# Side-chain substitutions in a minibinder against bacterioferritin

The binder covers a largely helical surface of bacterioferritin, a bacterial iron-storage protein. Aromatic and aliphatic side chains occupy the middle of this surface, with basic residues at one side and acidic residues and a loop at the other. All structures and binding outcomes described here are computed predictions, not measurements.

Target sequence: MQGEAKVLQELNRILTRKLTAINQYFLHARMYKNWGFDVLNSTIYKASIEEMKHADVIIERLLFLGGIPNLQDLGKLYIGEDPREMLELDHKVQNADVEAIREAIQHCEQHRDYVTRDQLSTLLDQQEEHLDWLETQLDLINQLGISTYLQTKLHKES

Starting binder sequence: MKEEKIEEVEKKLKELLGETPEELQRILRQMAEIDPDVMLVVIEALKDFDIDASFEDYEKFVKKVVKEYGVDAELFLNAFSEIVIFLRIKKAQ

Predicted complex (target, then binder):
């Protein structure tokens, strides 16, 4: 099936963002693990895995629509030096990715590609959940201070 | 020392993947610097893996390999998935 050129372009733009986020979140998760912040390691590692699942959905849709996935424009990684900076950089990336999906949904509607729109809407919901989590962490840091916040992140206990 | 194993990993990845974007090369090297033995297991596991497999079969395969070889699960899954994604994209081109 042949998709609309603009829809294919938007899917590739989102794919590049997803591939970039996978690597940024993975490296941040490893840094949390190395420092012993097991709660942050677990959450951010899961976010990297969710980005992988999103990339798979986009690749499959691109191929179904006769598009060609593009790797040549992999984005820059924003790697922080401490947990507050890392959360701020992840927030920046996640916020930009949410906006990119919203723009892609608009183009899908304009070109009557409702299946792609619905698939992107599912990804958007999941990205908004992670964005909300990041904002909550940054708010907790502001309320508690970084040292008290990080004490709550040392151990993954039930 | 790890450096000889990292060079072996990089050589085998070049043979497996061919030309890769510079940013992908950087992340794969960082993964090899974390643990090159895990990367060697990834490379070997890819020889027997169908890159078009379902996500459920993918998860089962990853869990099986991680358990069998006793490797770092987070590193293995990320490295393996990154390479599978790249191979699927390259296959489409």
């Amino acid at each position: 099936m042949q998709g609309e050129a603009k829809v294919l372009q938007e899917l590739n733009r989102i794919l590049t963002r997803k591939l970039t986020a996978i690597n940024q979140y993975f490296l941040h998760a490893r840094m949390y693990k190395n420092w012993g912040f097991d709660v942050l390691n677990s959450t951010i590692y899961k976010a990297s895995i969710e980005e992988m699942k999103h990339a798979d959905v986009i690749i499959e849709r691109l191929l179904f629509l006769g598009g060609i996935p593009n790797l040549q424009d992999l984005g820059k990684l924003y790697i922080g030096e401490d947990p507050r900076e890392m959360l701020e950089l992840d927030h920046k990336v996640q916020n930009a990715d949410v906006e990119a999906i919203r723009e892609a949904i608009q183009h899908c509607e304009q070109h009557r590609d409702y299946v792609t729109r619905d698939q992107l809407s599912t990804l958007l919901d999941q990205q908004e959940e992670h964005l909300d989590w990041l904002e909550t962490q940054l708010d907790l840091i502001n309320q508690l201070g970084i040292s008290t916040y990080l004490q709550t992140k040392l151990h993954k206990e039930s | 020392m790890k450096e000889e194993k990292i060079e072996e990993v990089e050589k085998k990845l070049k043979e497996l993947l061919g030309e890769t974007p510079e940013e992908l090369q950087r992340i794969l090297r960082q993964m090899a610097e974390i643990d090159p033995d895990v990367m060697l297991v990834v490379i070997e596991a890819l020889k027997d893996f169908d890159i078009d497999a379902s996500f459920e079969d993918y998860e089962k395969f990853v869990k099986k390999v991680v358990k069998e070889y006793g490797v770092d699960a987070e590193l293995f899954l990320n490295a393996f998935s990154e390479i599978v994604i790249f191979l699927r994209i390259k296959k489409a081109q």

The 93-residue binder makes most of its contacts through helix 5, with support from helices 2 and 4. Substitutions always refer to the binder, and each design is made from and compared with the running best, initially the starting binder.

## The start and middle of helix 5

D72T, E74S and L75S together are predicted to weaken binding greatly. In the starting binder, loop residue D72 forms salt bridges with target R30 and K33. Binder E74 pairs with target R30, hydrogen-bonds to N41 and rests against Y45, while binder L75 lies on target F26. The small, neutral replacements keep none of these contacts, and the binder shifts to a position where its S74 only grazes target L63. Charge pairing and hydrophobic contact disappear together, so their effects cannot be separated.

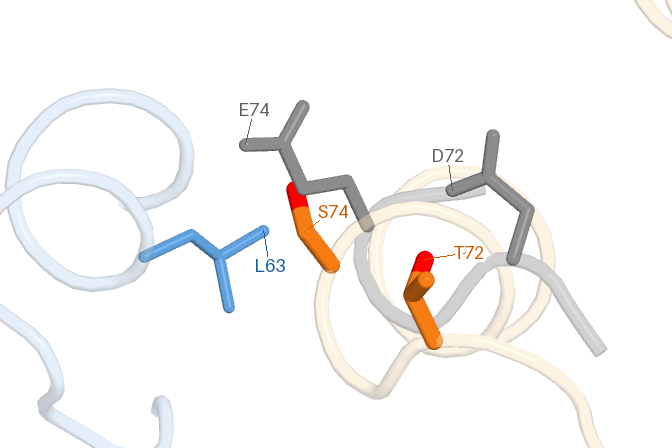
E74S and D72T near target L63, with the old binder laid onto the new pose; close-ups show old side chains in gray, new ones in orange and target residues in blue. These views use one predicted model apiece and draw its polar contacts as dashes; a bond that most other predictions lack is treated as absent in the text.

The design with F55L, A73F and N78H is predicted to bind about as tightly as the starting binder and is not kept. Binder H78 retains the contacts of N78 with target F26 and M52, reaches I22, and hydrogen-bonds to N23 instead of S48. Binder position 55, in helix 4, loses target K53, and F73 brushes target Y45 as lightly as alanine does. Several contacts in and near helix 2 also lapse, so gains and losses may cancel.

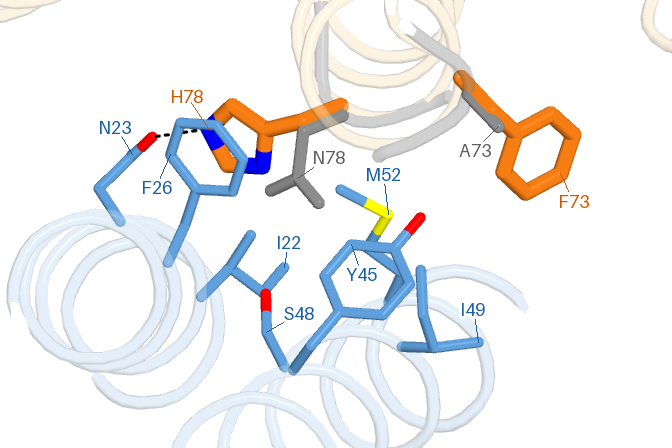
N78H and A73F with target I22, N23, F26, Y45, S48 and M52.

N78P is predicted to stabilize the complex, and this design becomes the running best. Proline gives up the hydrogen bond to target S48 but adds Y45 to the existing contacts with F26 and M52. A compact nonpolar ring plausibly suits these hydrophobic neighbors better than an amide does. The gain comes despite the loss of the salt bridge between binder E74 and target R30.

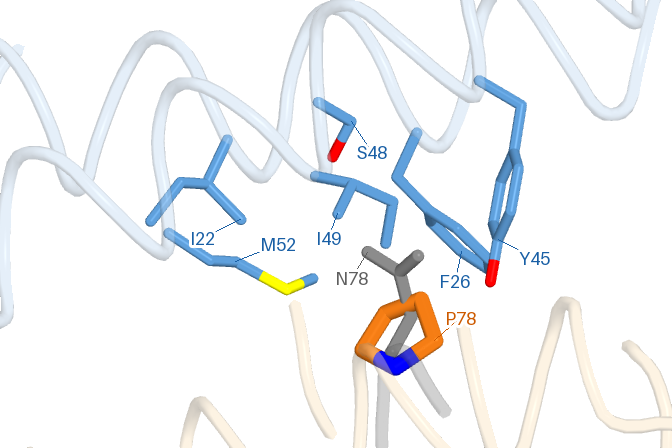
N78P among target F26, Y45, S48 and M52.

Combining P78A, I85V and I89D is predicted to impair binding, and P78 stays. The binder settles differently, with its A78 against target N23 instead of F26, Y45 and M52. Binder position 85 moves from the fringe of target L19 and I59 to L74, and position 89 leaves target P69 and L71 for a marginal contact with K76. Shrinking nonpolar side chains and bringing a charge to a hydrophobic loop could both contribute.

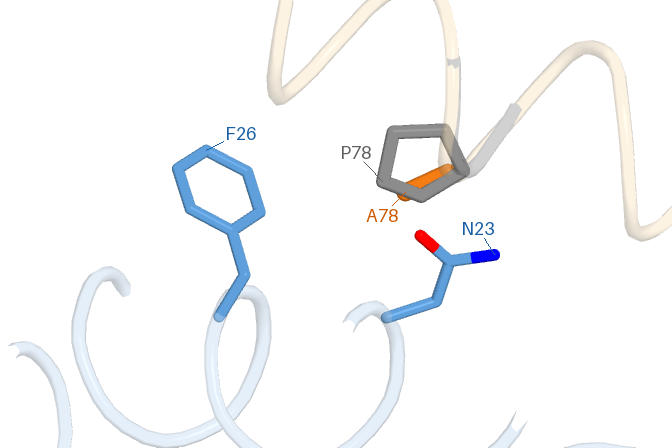
P78A with target N23 and F26, the old binder laid onto the new pose.

## Helix 5 from the basic patch to the hydrophobic center

With E23V, A73R and E74K, the binder is predicted to bind far more weakly. In the running best, binder E23 touches target L74, binder A73 skims target Y45, and binder E74 contacts Y45 while pairing with K33. The variant cannot be placed reliably, so its contacts are unknown. Repulsion is a reasonable inference, since arginine and lysine would sit near target R30 and K33.

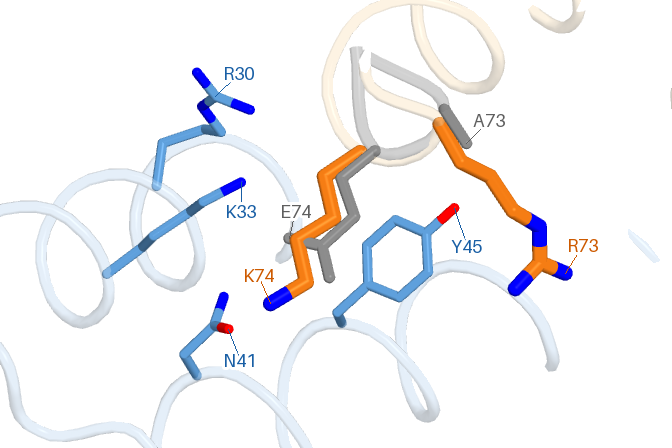
E74K and A73R near target R30, K33, N41 and Y45, with the variant laid onto the earlier design's pose.

E74F alone is predicted to destabilize the complex severely. The salt bridge to target K33 and the contact with Y45 vanish, and phenylalanine finds no stable partner. Hydrophobic bulk appears unable to replace the carboxylate, even with a target aromatic ring available.

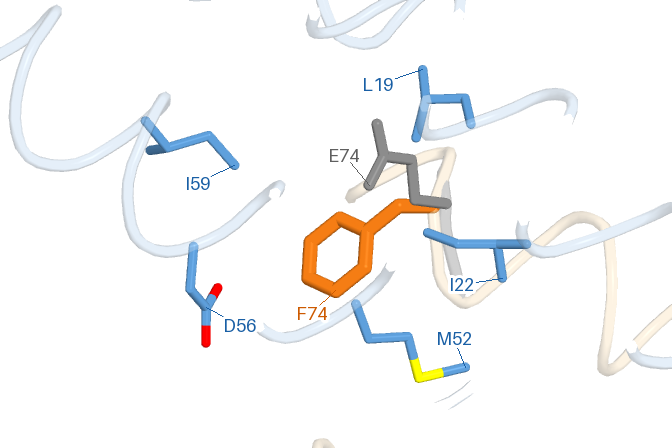
E74F with target L19, I22, M52, D56 and I59, the old binder laid onto the new pose.

Farther along helix 5, I85Y is predicted to weaken binding. Isoleucine only skims target L19 and I59, whereas tyrosine lies against M52, A55 and I59 and hydrogen-bonds to the M52 backbone. Binder F55 also gains target D56, and the backbone of binder A73 hydrogen-bonds to target Y45. These added contacts do not explain the decline, although the large ring may be costly to accommodate.

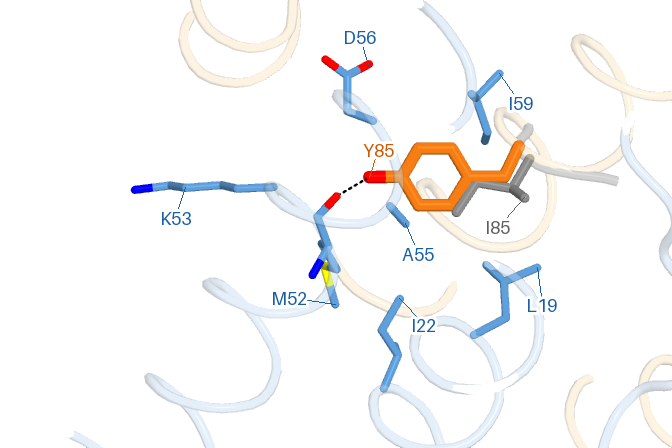
I85Y with target L19, M52, A55 and I59.

P78V leaves predicted binding essentially unchanged, so proline is retained. Valine touches the same target residues, F26, Y45 and M52, and binder E74 regains its salt bridge to target R30. This suggests that the position rewards a compact nonpolar side chain more than any special property of proline.

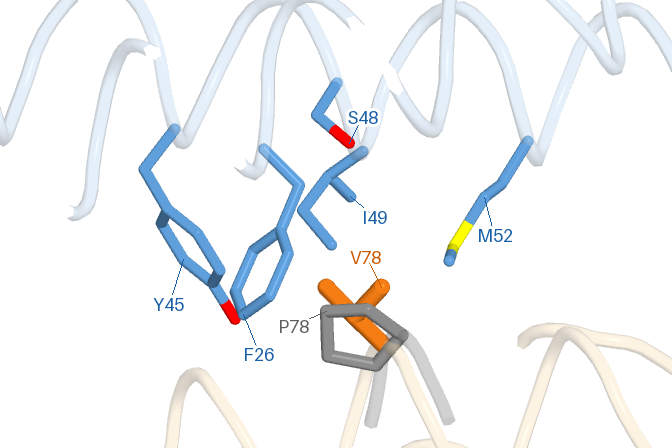
P78V among target F26, Y45 and M52.

## Helix 2 and the charged edges

A large loss of binding is predicted for E23M, I27L and R88E together. Both helix 2 substitutions extend their contacts: binder M23 adds target N23 and L77 to L74, and binder L27 adds target F26 to N23 and L27. Binder I34, however, loses target F26. On helix 5, the salt bridge from R88 to target D56 gives way to a glutamate close to that same acid. This repulsion is the likeliest cause, although it is not tested alone.

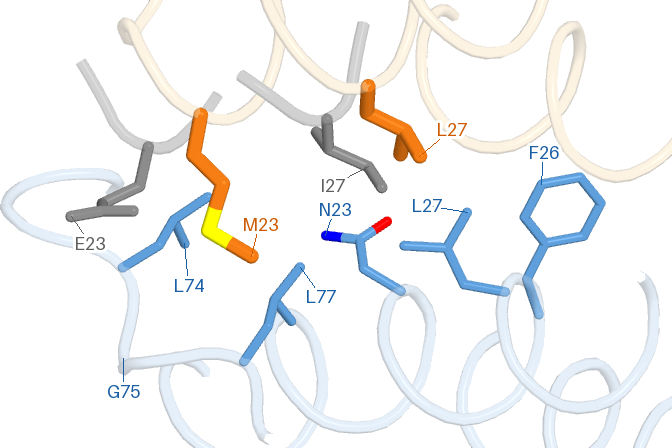
I27L and E23M with target N23, F26, L27, L74 and L77.

E74G is predicted to impair binding severely. Glycine has no side chain to pair with target K33 or rest on Y45, and no dependable binding position emerges. It may also loosen helix 5, but the similar result with phenylalanine points to the missing glutamate as the shared cause.

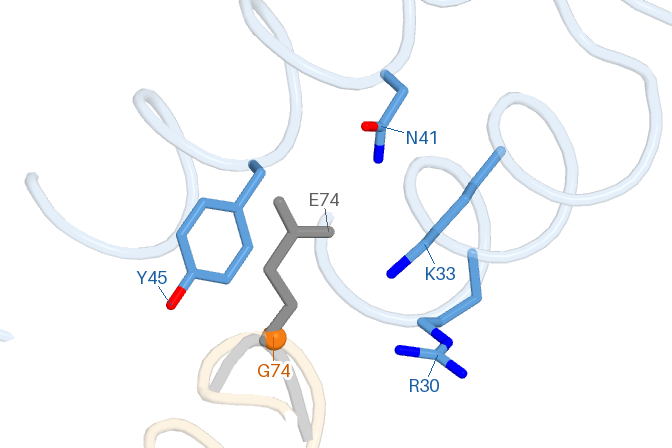
E74G near target R30, K33, N41 and Y45, with the variant laid onto the earlier design's pose.

## Polar and nonpolar contacts along helix 5

The E82N design is predicted to bind more tightly and becomes the running best, carrying N78P with it. Asparagine hydrogen-bonds to target N23, as glutamate does. Elsewhere, binder E23 gains target G75, and binder F55 gains target M52 and D56. A neutral amide may provide the hydrogen bond at a lower cost in stripping away water, and its shorter length may let the surfaces fit more closely.

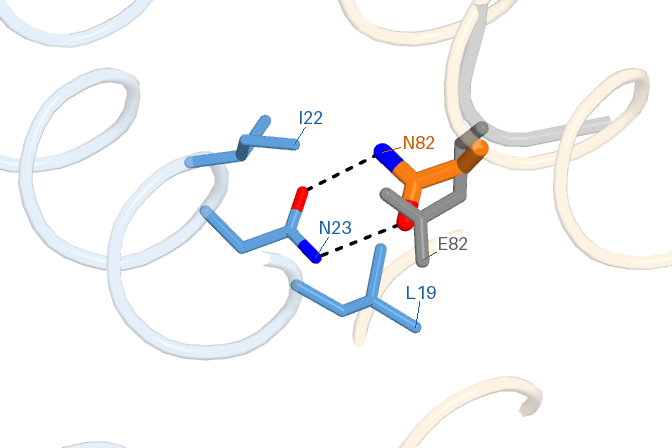
E82N with target L19, I22 and N23.

S81V has no appreciable predicted effect on binding and is not adopted at this step. Serine and valine both rest against target M52, and binder Q93 picks up a contact with target I68. The site appears to accept a small side chain of either polarity.

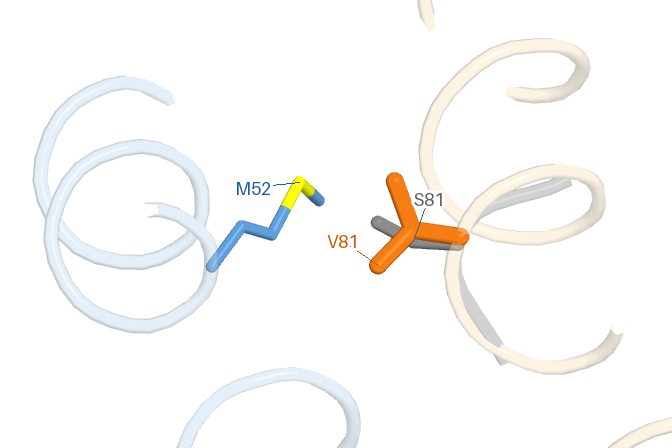
S81V beside target M52.

Together, I27S, P78M and R88H are predicted to destabilize the complex greatly. Binder S27 adds a hydrogen bond to its contact with target N23, and binder M78 keeps target F26 and M52 but trades Y45 for I22. Binder H88 loses the salt bridges that arginine makes with target D56 and E60. New contacts with target L71 and I59 come alongside losses for binder I34 and F55. The shorter, mostly neutral histidine is a plausible cause, but the other substitutions may contribute.

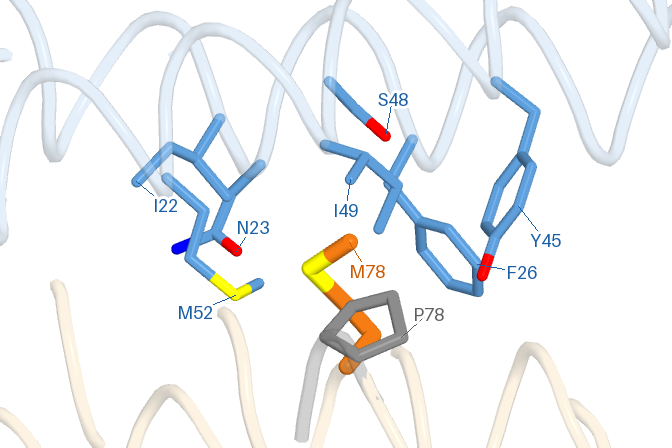
P78M with target I22, F26, Y45 and M52.

## Helix 2 and the far end of helix 5

With I27T, the binder is predicted to bind about as well as before, and isoleucine stays. Both side chains contact target N23, so a smaller, more polar branched residue seems sufficient beside this amide.

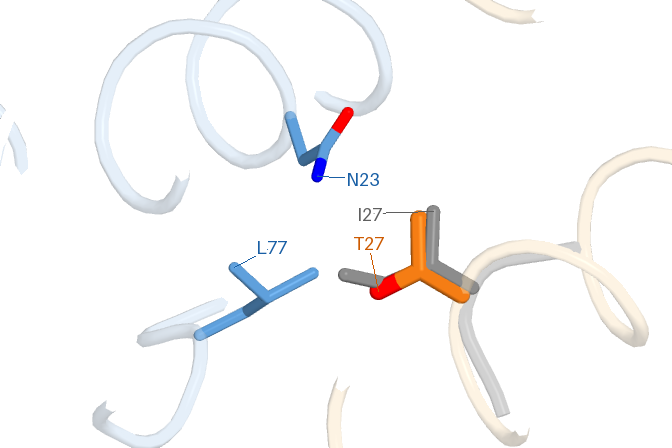
I27T near target N23 and L77.

L77M, S81V and I89A together are predicted to improve binding, and all three enter the running best. Binder position 77 keeps target M52 but loses I49, and position 81 remains on M52. Binder position 89 keeps target P69 but releases L71, while binder A92 loses P69. The contact list shrinks and so does not account for the gain. Because S81V alone is neutral, the benefit probably involves one or both of the other substitutions.

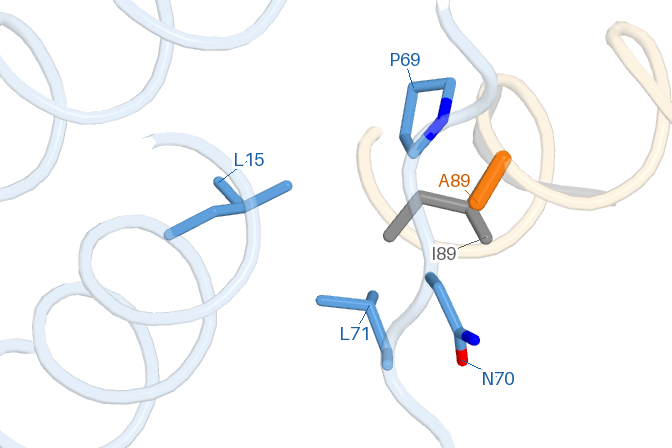
I89A near target L15, P69, N70 and L71.

Q30S is predicted to make little difference to binding and is not kept. Both side chains sit at the margin of target L27. Binder I27 trades target L27 for L77, and binder E23 gains a hydrogen bond to the backbone of target L77. Binder position 30 therefore seems peripheral.

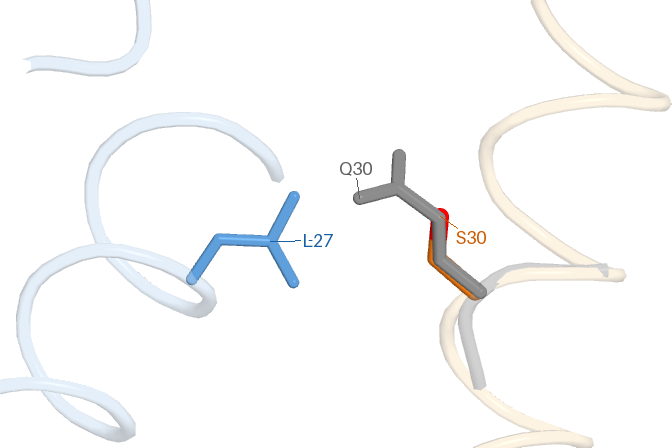
Q30S near target L27.

I34R is predicted to make the binder bind much more weakly. Isoleucine, on helix 2, lies against target F26 and R30. Arginine loses F26 and brings a positive charge next to R30, while binder E23 and I27 also shed contacts. Small gains along and just beyond helix 5 do not compensate. Repulsion and lost hydrophobic contact probably act together.

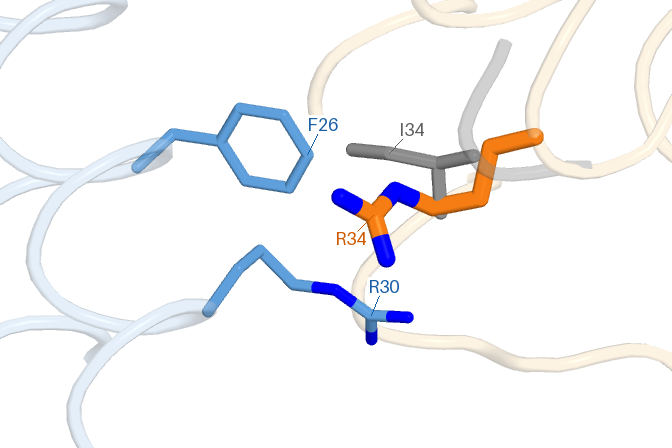
I34R beside target F26 and R30.

## The complete interface

The overall best design carries L77M, N78P, S81V, E82N and I89A, all on helix 5. It is predicted to bind far more tightly than the starting binder, and its interface is modelled with confidence.

Final binder sequence: MKEEKIEEVEKKLKELLGETPEELQRILRQMAEIDPDVMLVVIEALKDFDIDASFEDYEKFVKKVVKEYGVDAELFMPAFVNIVIFLRAKKAQ

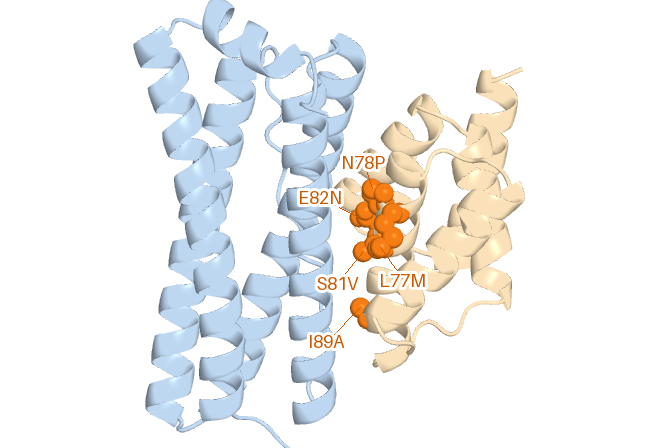
The whole final complex, with the target in pale blue, the binder in pale orange and side chains that differ from the start as orange spheres.

The predictions favor a hydrophobic center flanked by complementary charges. Target F26, Y45 and M52 are well served by a compact nonpolar residue, proline or valine, at binder position 78. Binder M31, I34 and L75 complete the cover over target F26, while binder F55, M77 and V81 surround target M52. Beside this center, binder position 82 favors neutral asparagine over glutamate as a hydrogen-bond partner for target N23.

At the basic edge, the predictions favor glutamate at binder position 74, facing target K33, supported by binder D72 against target R30. At the acidic edge, they favor binder R88 against target D56 and E60, although this evidence comes only from combined substitutions. Binder positions 27, 30 and 81 tolerate the small side chains tried there singly, and alanine at 89 is compatible with target P69.

The changes to avoid are removing binder E74, placing positive charge near target R30 or K33, placing negative charge near target D56, and enlarging binder I85 to tyrosine. On this surface, additional contacts alone do not ensure tighter predicted binding.